Q: What surface of the target does this nanobody cover?

A: It sits on a patch of short helices and loops in nitrate reductase from Marinobacter sp. BSs20148, where hydrophobic side chains lie beside acidic ones. The structures and every effect on binding described here are computed predictions, not measurements.

Q: The target sequence is: MFQSFRKSTNELQAIERVIDWTKARFKLPTKATVMVAEINCQVPGCPPLETIIAFWSDAEIRYRIKLFKPVVDVTEDDLPISWLLPTLVDENDLFCDCC

The starting nanobody is: QVQLVESGGGSVQAGGSLRLSCAASGNTFRLQLMGWFRQGPGKEREGVASIVPKGGFTYYTDSVKGRFTISQDNAKNTIYLQMNSLKPEDTAMYFCAGAGSLGADLLRESYYDYWGRGTQVTVSS

I number each chain sequentially, without an antibody scheme. The binder's Arg108, in CDR3, forms a salt bridge with target Asp77. What does Arg108Tyr do?

A: Computed binding goes down, so the starting design stays. The variant has no reliable pose, but losing the positive charge next to an aspartate is a plausible cause.

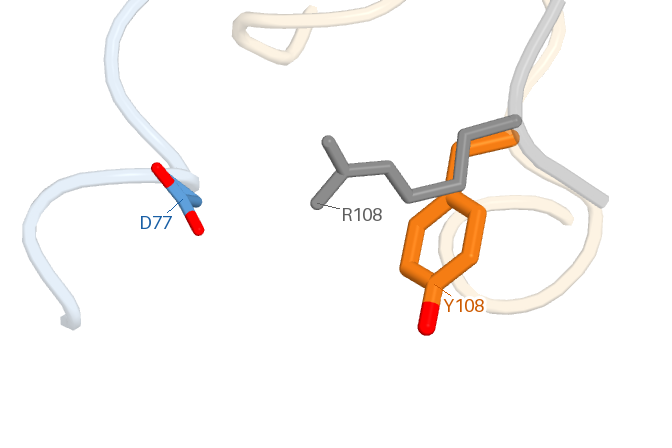
Arg108Tyr beside target Asp77, with the old side chain gray, the new one orange and target residues blue. Each close-up shows one of several predicted models, with close polar atoms joined by dashes; the text follows the consensus of the predictions, so the two can differ.

Q: The binder's Phe57, in CDR2, rests against target Trp83, Leu84 and Thr87. What about Phe57Tyr?

A: Predicted affinity is much higher, making this the best design so far. Tyrosine touches the same three residues, so the contacts do not explain the gain. Its hydroxyl may suit the partly polar edge of this hydrophobic patch.

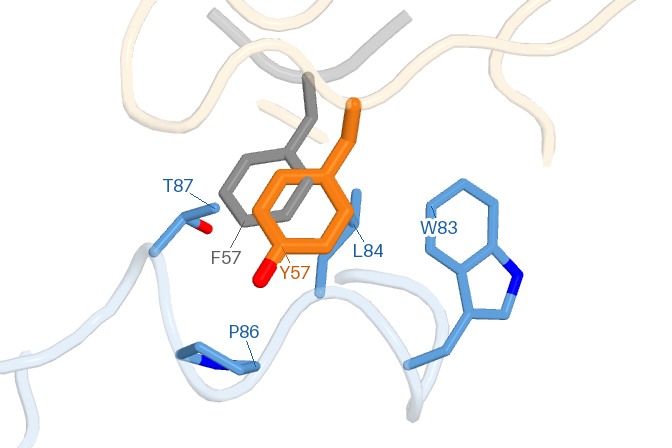
Phe57Tyr with target Trp83, Leu84, Pro86 and Thr87.

Q: In CDR2, Val52 touches target Leu84 and Thr87. In CDR3, Ala104 lies against target Asp77 and makes backbone hydrogen bonds with it and Leu79. What if Val52Pro and Ala104Thr come together?

A: The pair is expected to reduce affinity sharply and is dropped. No dependable pose emerges. Proline may distort CDR2, or branched threonine may crowd the backbone pairing, but neither swap can be singled out.

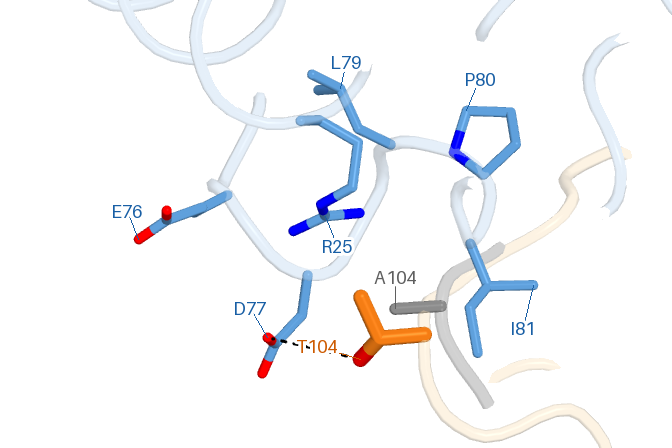
Ala104Thr with nearby target residues, including Asp77, Leu79, Pro80 and Ile81.

Q: Lys54, in CDR2, leans on target Thr87 and hydrogen bonds to the backbone of Thr87 and Val89. How does Lys54Tyr fare?

A: It is expected to be a much weaker binder, so lysine stays. Tyrosine still touches target Thr87 and gains a hydrogen bond to Glu91, but both bonds to the backbone disappear. A flexible chain ending in an amine probably reaches those carbonyls better than a ring.

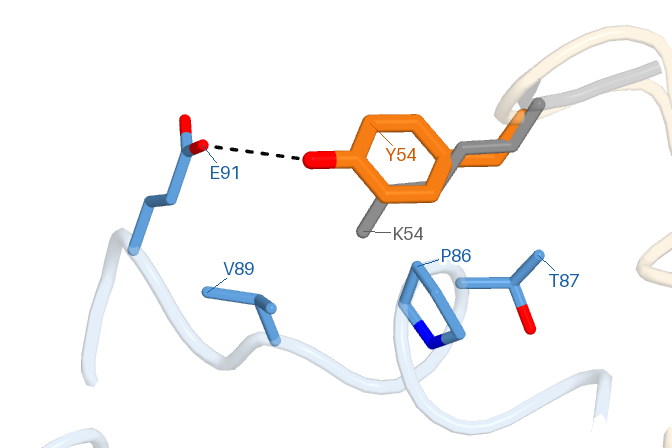
Lys54Tyr with target Pro86, Thr87, Val89 and Glu91.

Q: Gly103, in CDR3, makes a backbone hydrogen bond with target Ile81. What happens with Gly103Ser?

A: Computed binding goes up, and Ser103 joins Tyr57 in the best design so far. The backbone bond persists. Elsewhere, binder Tyr59 now touches target Trp83, and binder Tyr111 contacts and hydrogen bonds to target Asp78. Serine is less flexible than glycine and may steady the loop.

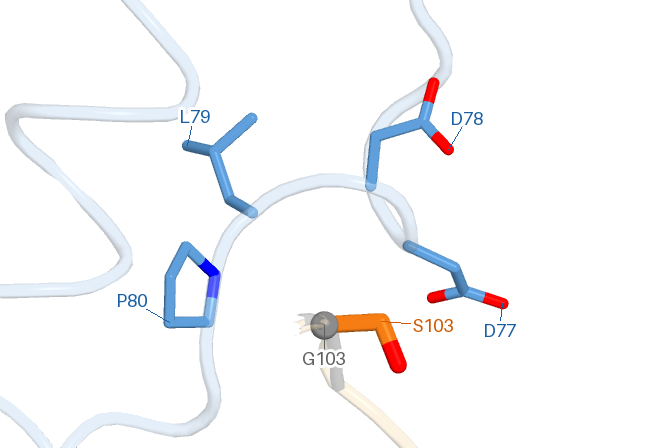
Gly103Ser with target Asp77, Asp78, Leu79 and Pro80.

Q: Phe29, in CDR1, only grazes target Cys99. What does Phe29Ile do?

A: Predicted affinity is about the same, and phenylalanine is retained. Isoleucine makes no lasting contact with the target, which suggests the original touch contributes little.

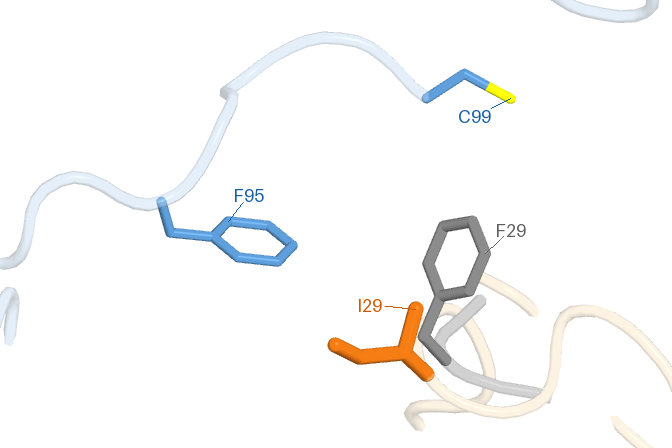
Phe29Ile with target Phe95 and Cys99.

Q: Gly100, in CDR3, just brushes target Phe68. What about Gly100Ser?

A: Computed binding hardly moves, so the swap is not kept. Serine rests against target Phe68, while binder Ser101 leaves that ring and hydrogen bonds to the backbone of target Lys66. Binder Arg30 also bonds to the backbone of target Cys98. These added contacts bring no evident benefit.

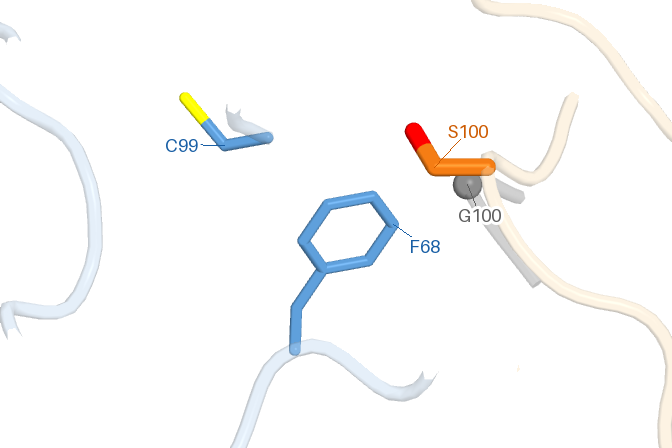
Gly100Ser with target Phe68 and Cys99.

Q: Arg30, in CDR1, touches target Cys99, and binder Tyr57 now covers target Trp83, Leu84, Pro86 and Thr87. What comes of Arg30Ile with Tyr57Arg?

A: Predicted affinity is far lower, and both swaps are discarded. The binder cannot be placed with confidence. Losing the broad aromatic contact is a likely cause, though this design alone cannot separate the two swaps.

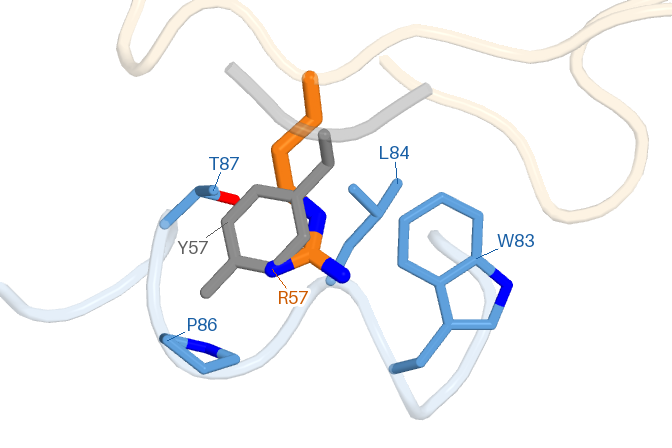
Tyr57Arg, from the paired swaps, with target Trp83, Leu84, Pro86 and Thr87.

Q: And Tyr57Arg alone, against those same four target residues?

A: Computed binding again goes down steeply, so this swap is damaging by itself and tyrosine stays. Arginine keeps only the contact with target Trp83. A flexible, charged side chain seems a poor substitute for a broad ring on this largely nonpolar surface.

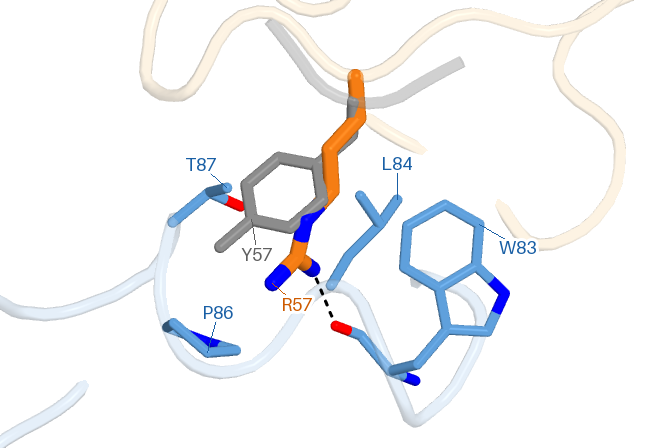
Tyr57Arg alone with target Trp83, Leu84, Pro86 and Thr87.

Q: In CDR3, Gly100 skims target Phe68 and Ser103 bonds to the backbone of target Ile81. What do Gly100Leu and Ser103Ala do together?

A: They are expected to enhance affinity, and both enter the best design so far. Leucine lies against target Phe68, and alanine keeps the backbone bond. Binder Ser101 trades target Phe68 for a hydrogen bond to the Lys66 backbone, while binder Tyr111 loses its hydrogen bond to target Asp78. Leucine may bury the ring better than glycine or serine, and alanine may steady the loop, but the credit cannot be divided.

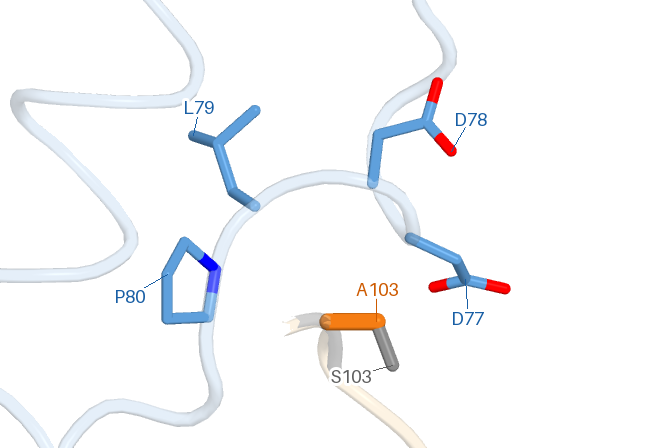
Ser103Ala with target Asp77, Asp78, Leu79 and Pro80.

Q: Binder Tyr57 spans its four target residues, and binder Leu100 meets target Phe68. What about Tyr57His with Leu100Gly?

A: This design is expected to be a far weaker binder and is set aside. Histidine reaches only target Trp83 and Leu84, and glycine scarcely meets Phe68. Binder Val52 also loses target Thr87, and binder Ser101 its bond to target Lys66. Both swaps shrink the nonpolar contact, so both may contribute.

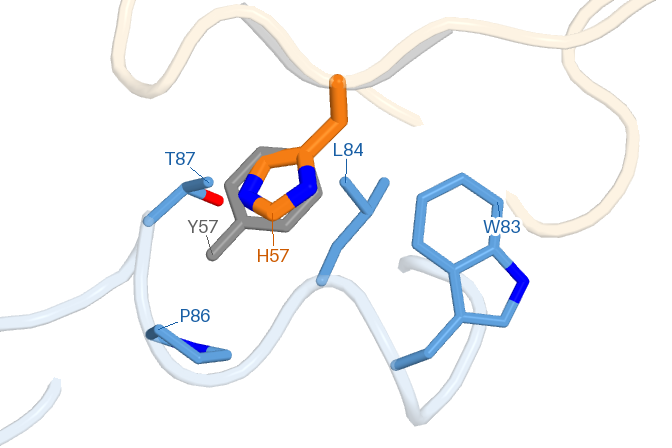
Tyr57His with target Trp83, Leu84, Pro86 and Thr87.

Q: In CDR3, Ser101 and Ala103 hydrogen bond to the target backbone at Lys66 and Ile81, respectively. How do Ser101Thr and Ala103Gly fare?

A: Predicted affinity is lower, and neither is kept. Threonine touches target Phe68 in place of the Lys66 bond, glycine keeps its backbone bond, and binder Leu100 gains contact with target Cys99. A looser loop would fit the earlier Gly103Ser result, but threonine may also be responsible.

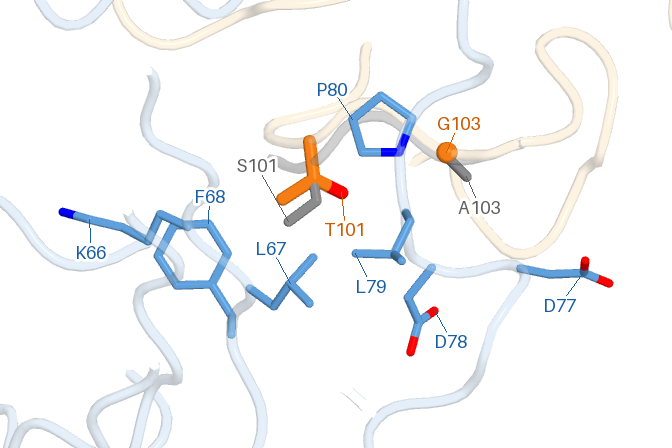
Ser101Thr and Ala103Gly with target Lys66 through Phe68 and Asp77 through Pro80.

Q: Binder Arg30 now touches target Cys99 and hydrogen bonds to its backbone. What does Arg30Ile do alone?

A: Computed binding is essentially unchanged, and arginine remains. Isoleucine keeps the contact without the hydrogen bond, so that bond appears dispensable. This also points to Tyr57Arg as the trouble in their earlier pairing.

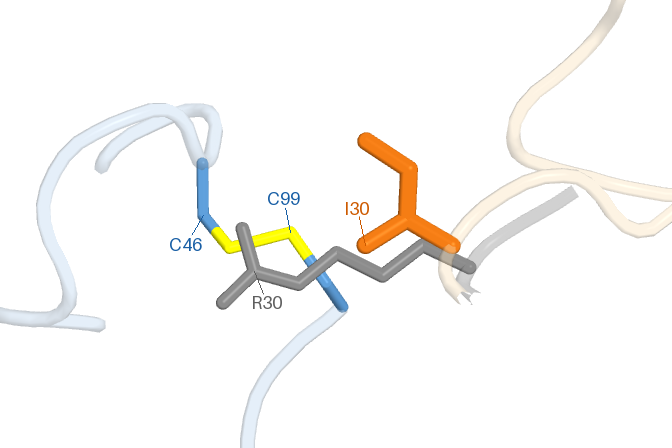
Arg30Ile with target Cys46 and Cys99.

Q: Binder Lys54 still touches target Thr87 and bonds to the Thr87 and Val89 backbone, and now forms a salt bridge with Glu91. What about Lys54His?

A: It is expected to reduce affinity, so lysine stays. Histidine makes only a faint contact with target Thr87. Shorter and mostly uncharged, it probably cannot serve the carbonyls and the glutamate as lysine does.

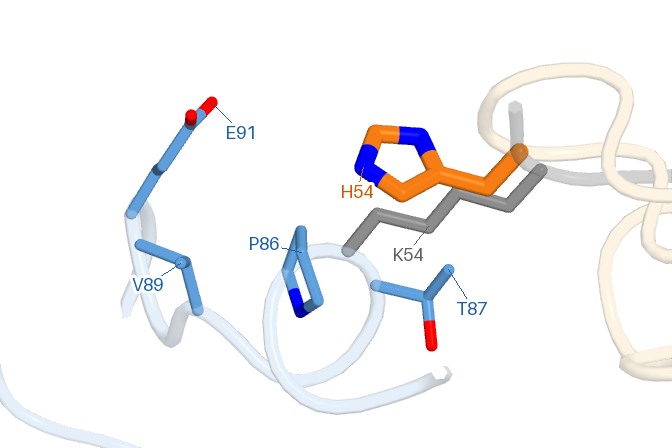
Lys54His with target Pro86, Thr87, Val89 and Glu91.

Q: Tyr111, in CDR3, lies against target Asp77 and Asp78 and hydrogen bonds to the Asp77 backbone. What happens with Tyr111Ser?

A: Predicted affinity stays roughly level, and the swap is not carried forward. Serine has no stable target contact. Binder Val52 loses target Thr87 and binder Lys54 its bond to target Val89, while binder Arg30 gains contact with target Cys98. The contacts do not explain why these losses cost so little.

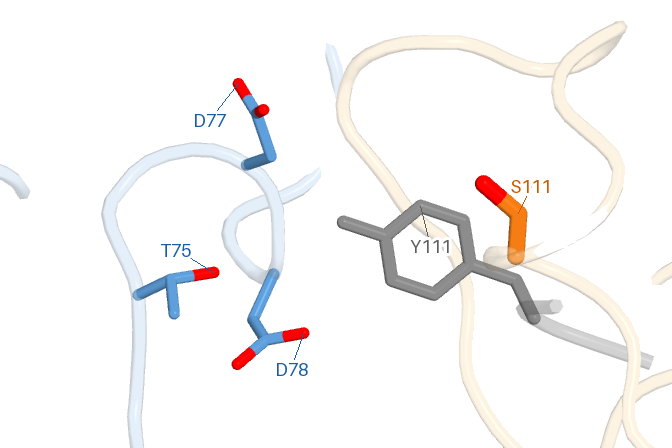
Tyr111Ser with target Thr75, Asp77 and Asp78.

Q: Binder Tyr57 covers the patch around target Trp83, and binder Ala103 pairs with the backbone of target Ile81. What about Tyr57Gly with Ala103Tyr?

A: Computed binding goes down a long way, and both are dropped. There is no trustworthy pose to inspect. Glycine removes the ring at 57, and tyrosine may be too bulky where the backbones meet at 103, so either could be responsible.

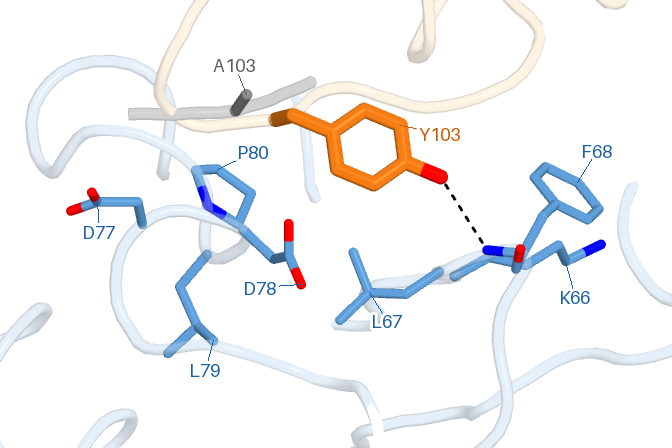
Ala103Tyr with target Lys66 through Phe68 and Asp77 through Pro80.

Q: Binder Phe29 lightly touches target Cys99, and binder Val52 sits against target Leu84 and Thr87. What do Phe29Met and Val52Ile do?

A: Predicted affinity is much lower, so neither is adopted. Methionine finds no consistent contact, isoleucine touches only target Leu84, and binder Tyr57 loses its own contact with that leucine. Since position 29 tolerates an earlier swap, crowding at 52 is the likelier cause, though it is not isolated.

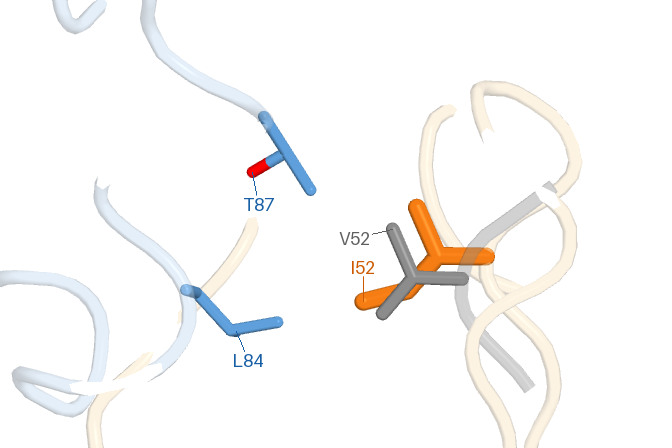
Val52Ile with target Leu84 and Thr87.

Q: Which design is best overall?

A: The one carrying Phe57Tyr, Gly100Leu and Gly103Ala, the last reached by way of serine. It is expected to be a much stronger binder than the start, and its interface is predicted with confidence.

Its sequence is: QVQLVESGGGSVQAGGSLRLSCAASGNTFRLQLMGWFRQGPGKEREGVASIVPKGGYTYYTDSVKGRFTISQDNAKNTIYLQMNSLKPEDTAMYFCAGALSLAADLLRESYYDYWGRGTQVTVSS

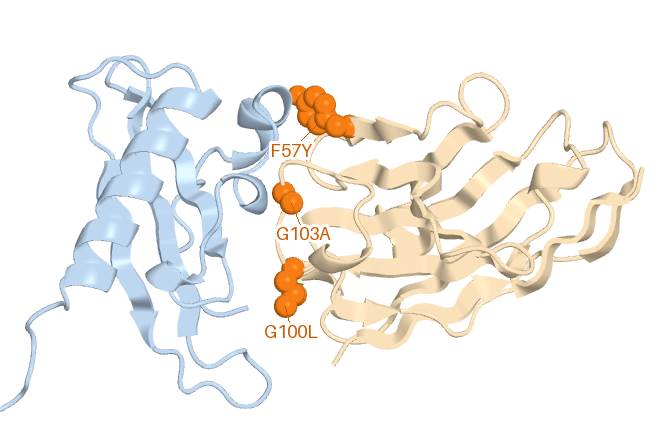
The whole final complex, with the target pale blue, the binder pale orange and the side chains that differ from the start as orange spheres.

Q: What does this target want from a binder?

A: In CDR2, the predictions favor tyrosine at 57, spread over target Trp83, Leu84, Pro86 and Thr87, and lysine at 54, reaching the target backbone and Glu91. Compact valine appears to suit 52.

In CDR3, they favor a small residue other than glycine at 103, with alanine retained at 104, where the binder's backbone pairs with target Asp77, Leu79 and Ile81. Leucine at 100, against target Phe68, is favored in combination with alanine at 103. Binder Leu102 and Leu106 add hydrophobic contact around target Leu84 but are never varied. Arginine is preferred to tyrosine at 108, although its salt bridge is not among the final contacts.

Binder positions 29, 30 and 111 each tolerate the single swap tried. The predictions argue against replacing Tyr57 with a charged or smaller residue and against putting a ring at 54. Less certainly, since the evidence comes from paired swaps, they disfavor proline at 52 and extra bulk at 52, 103 or 104.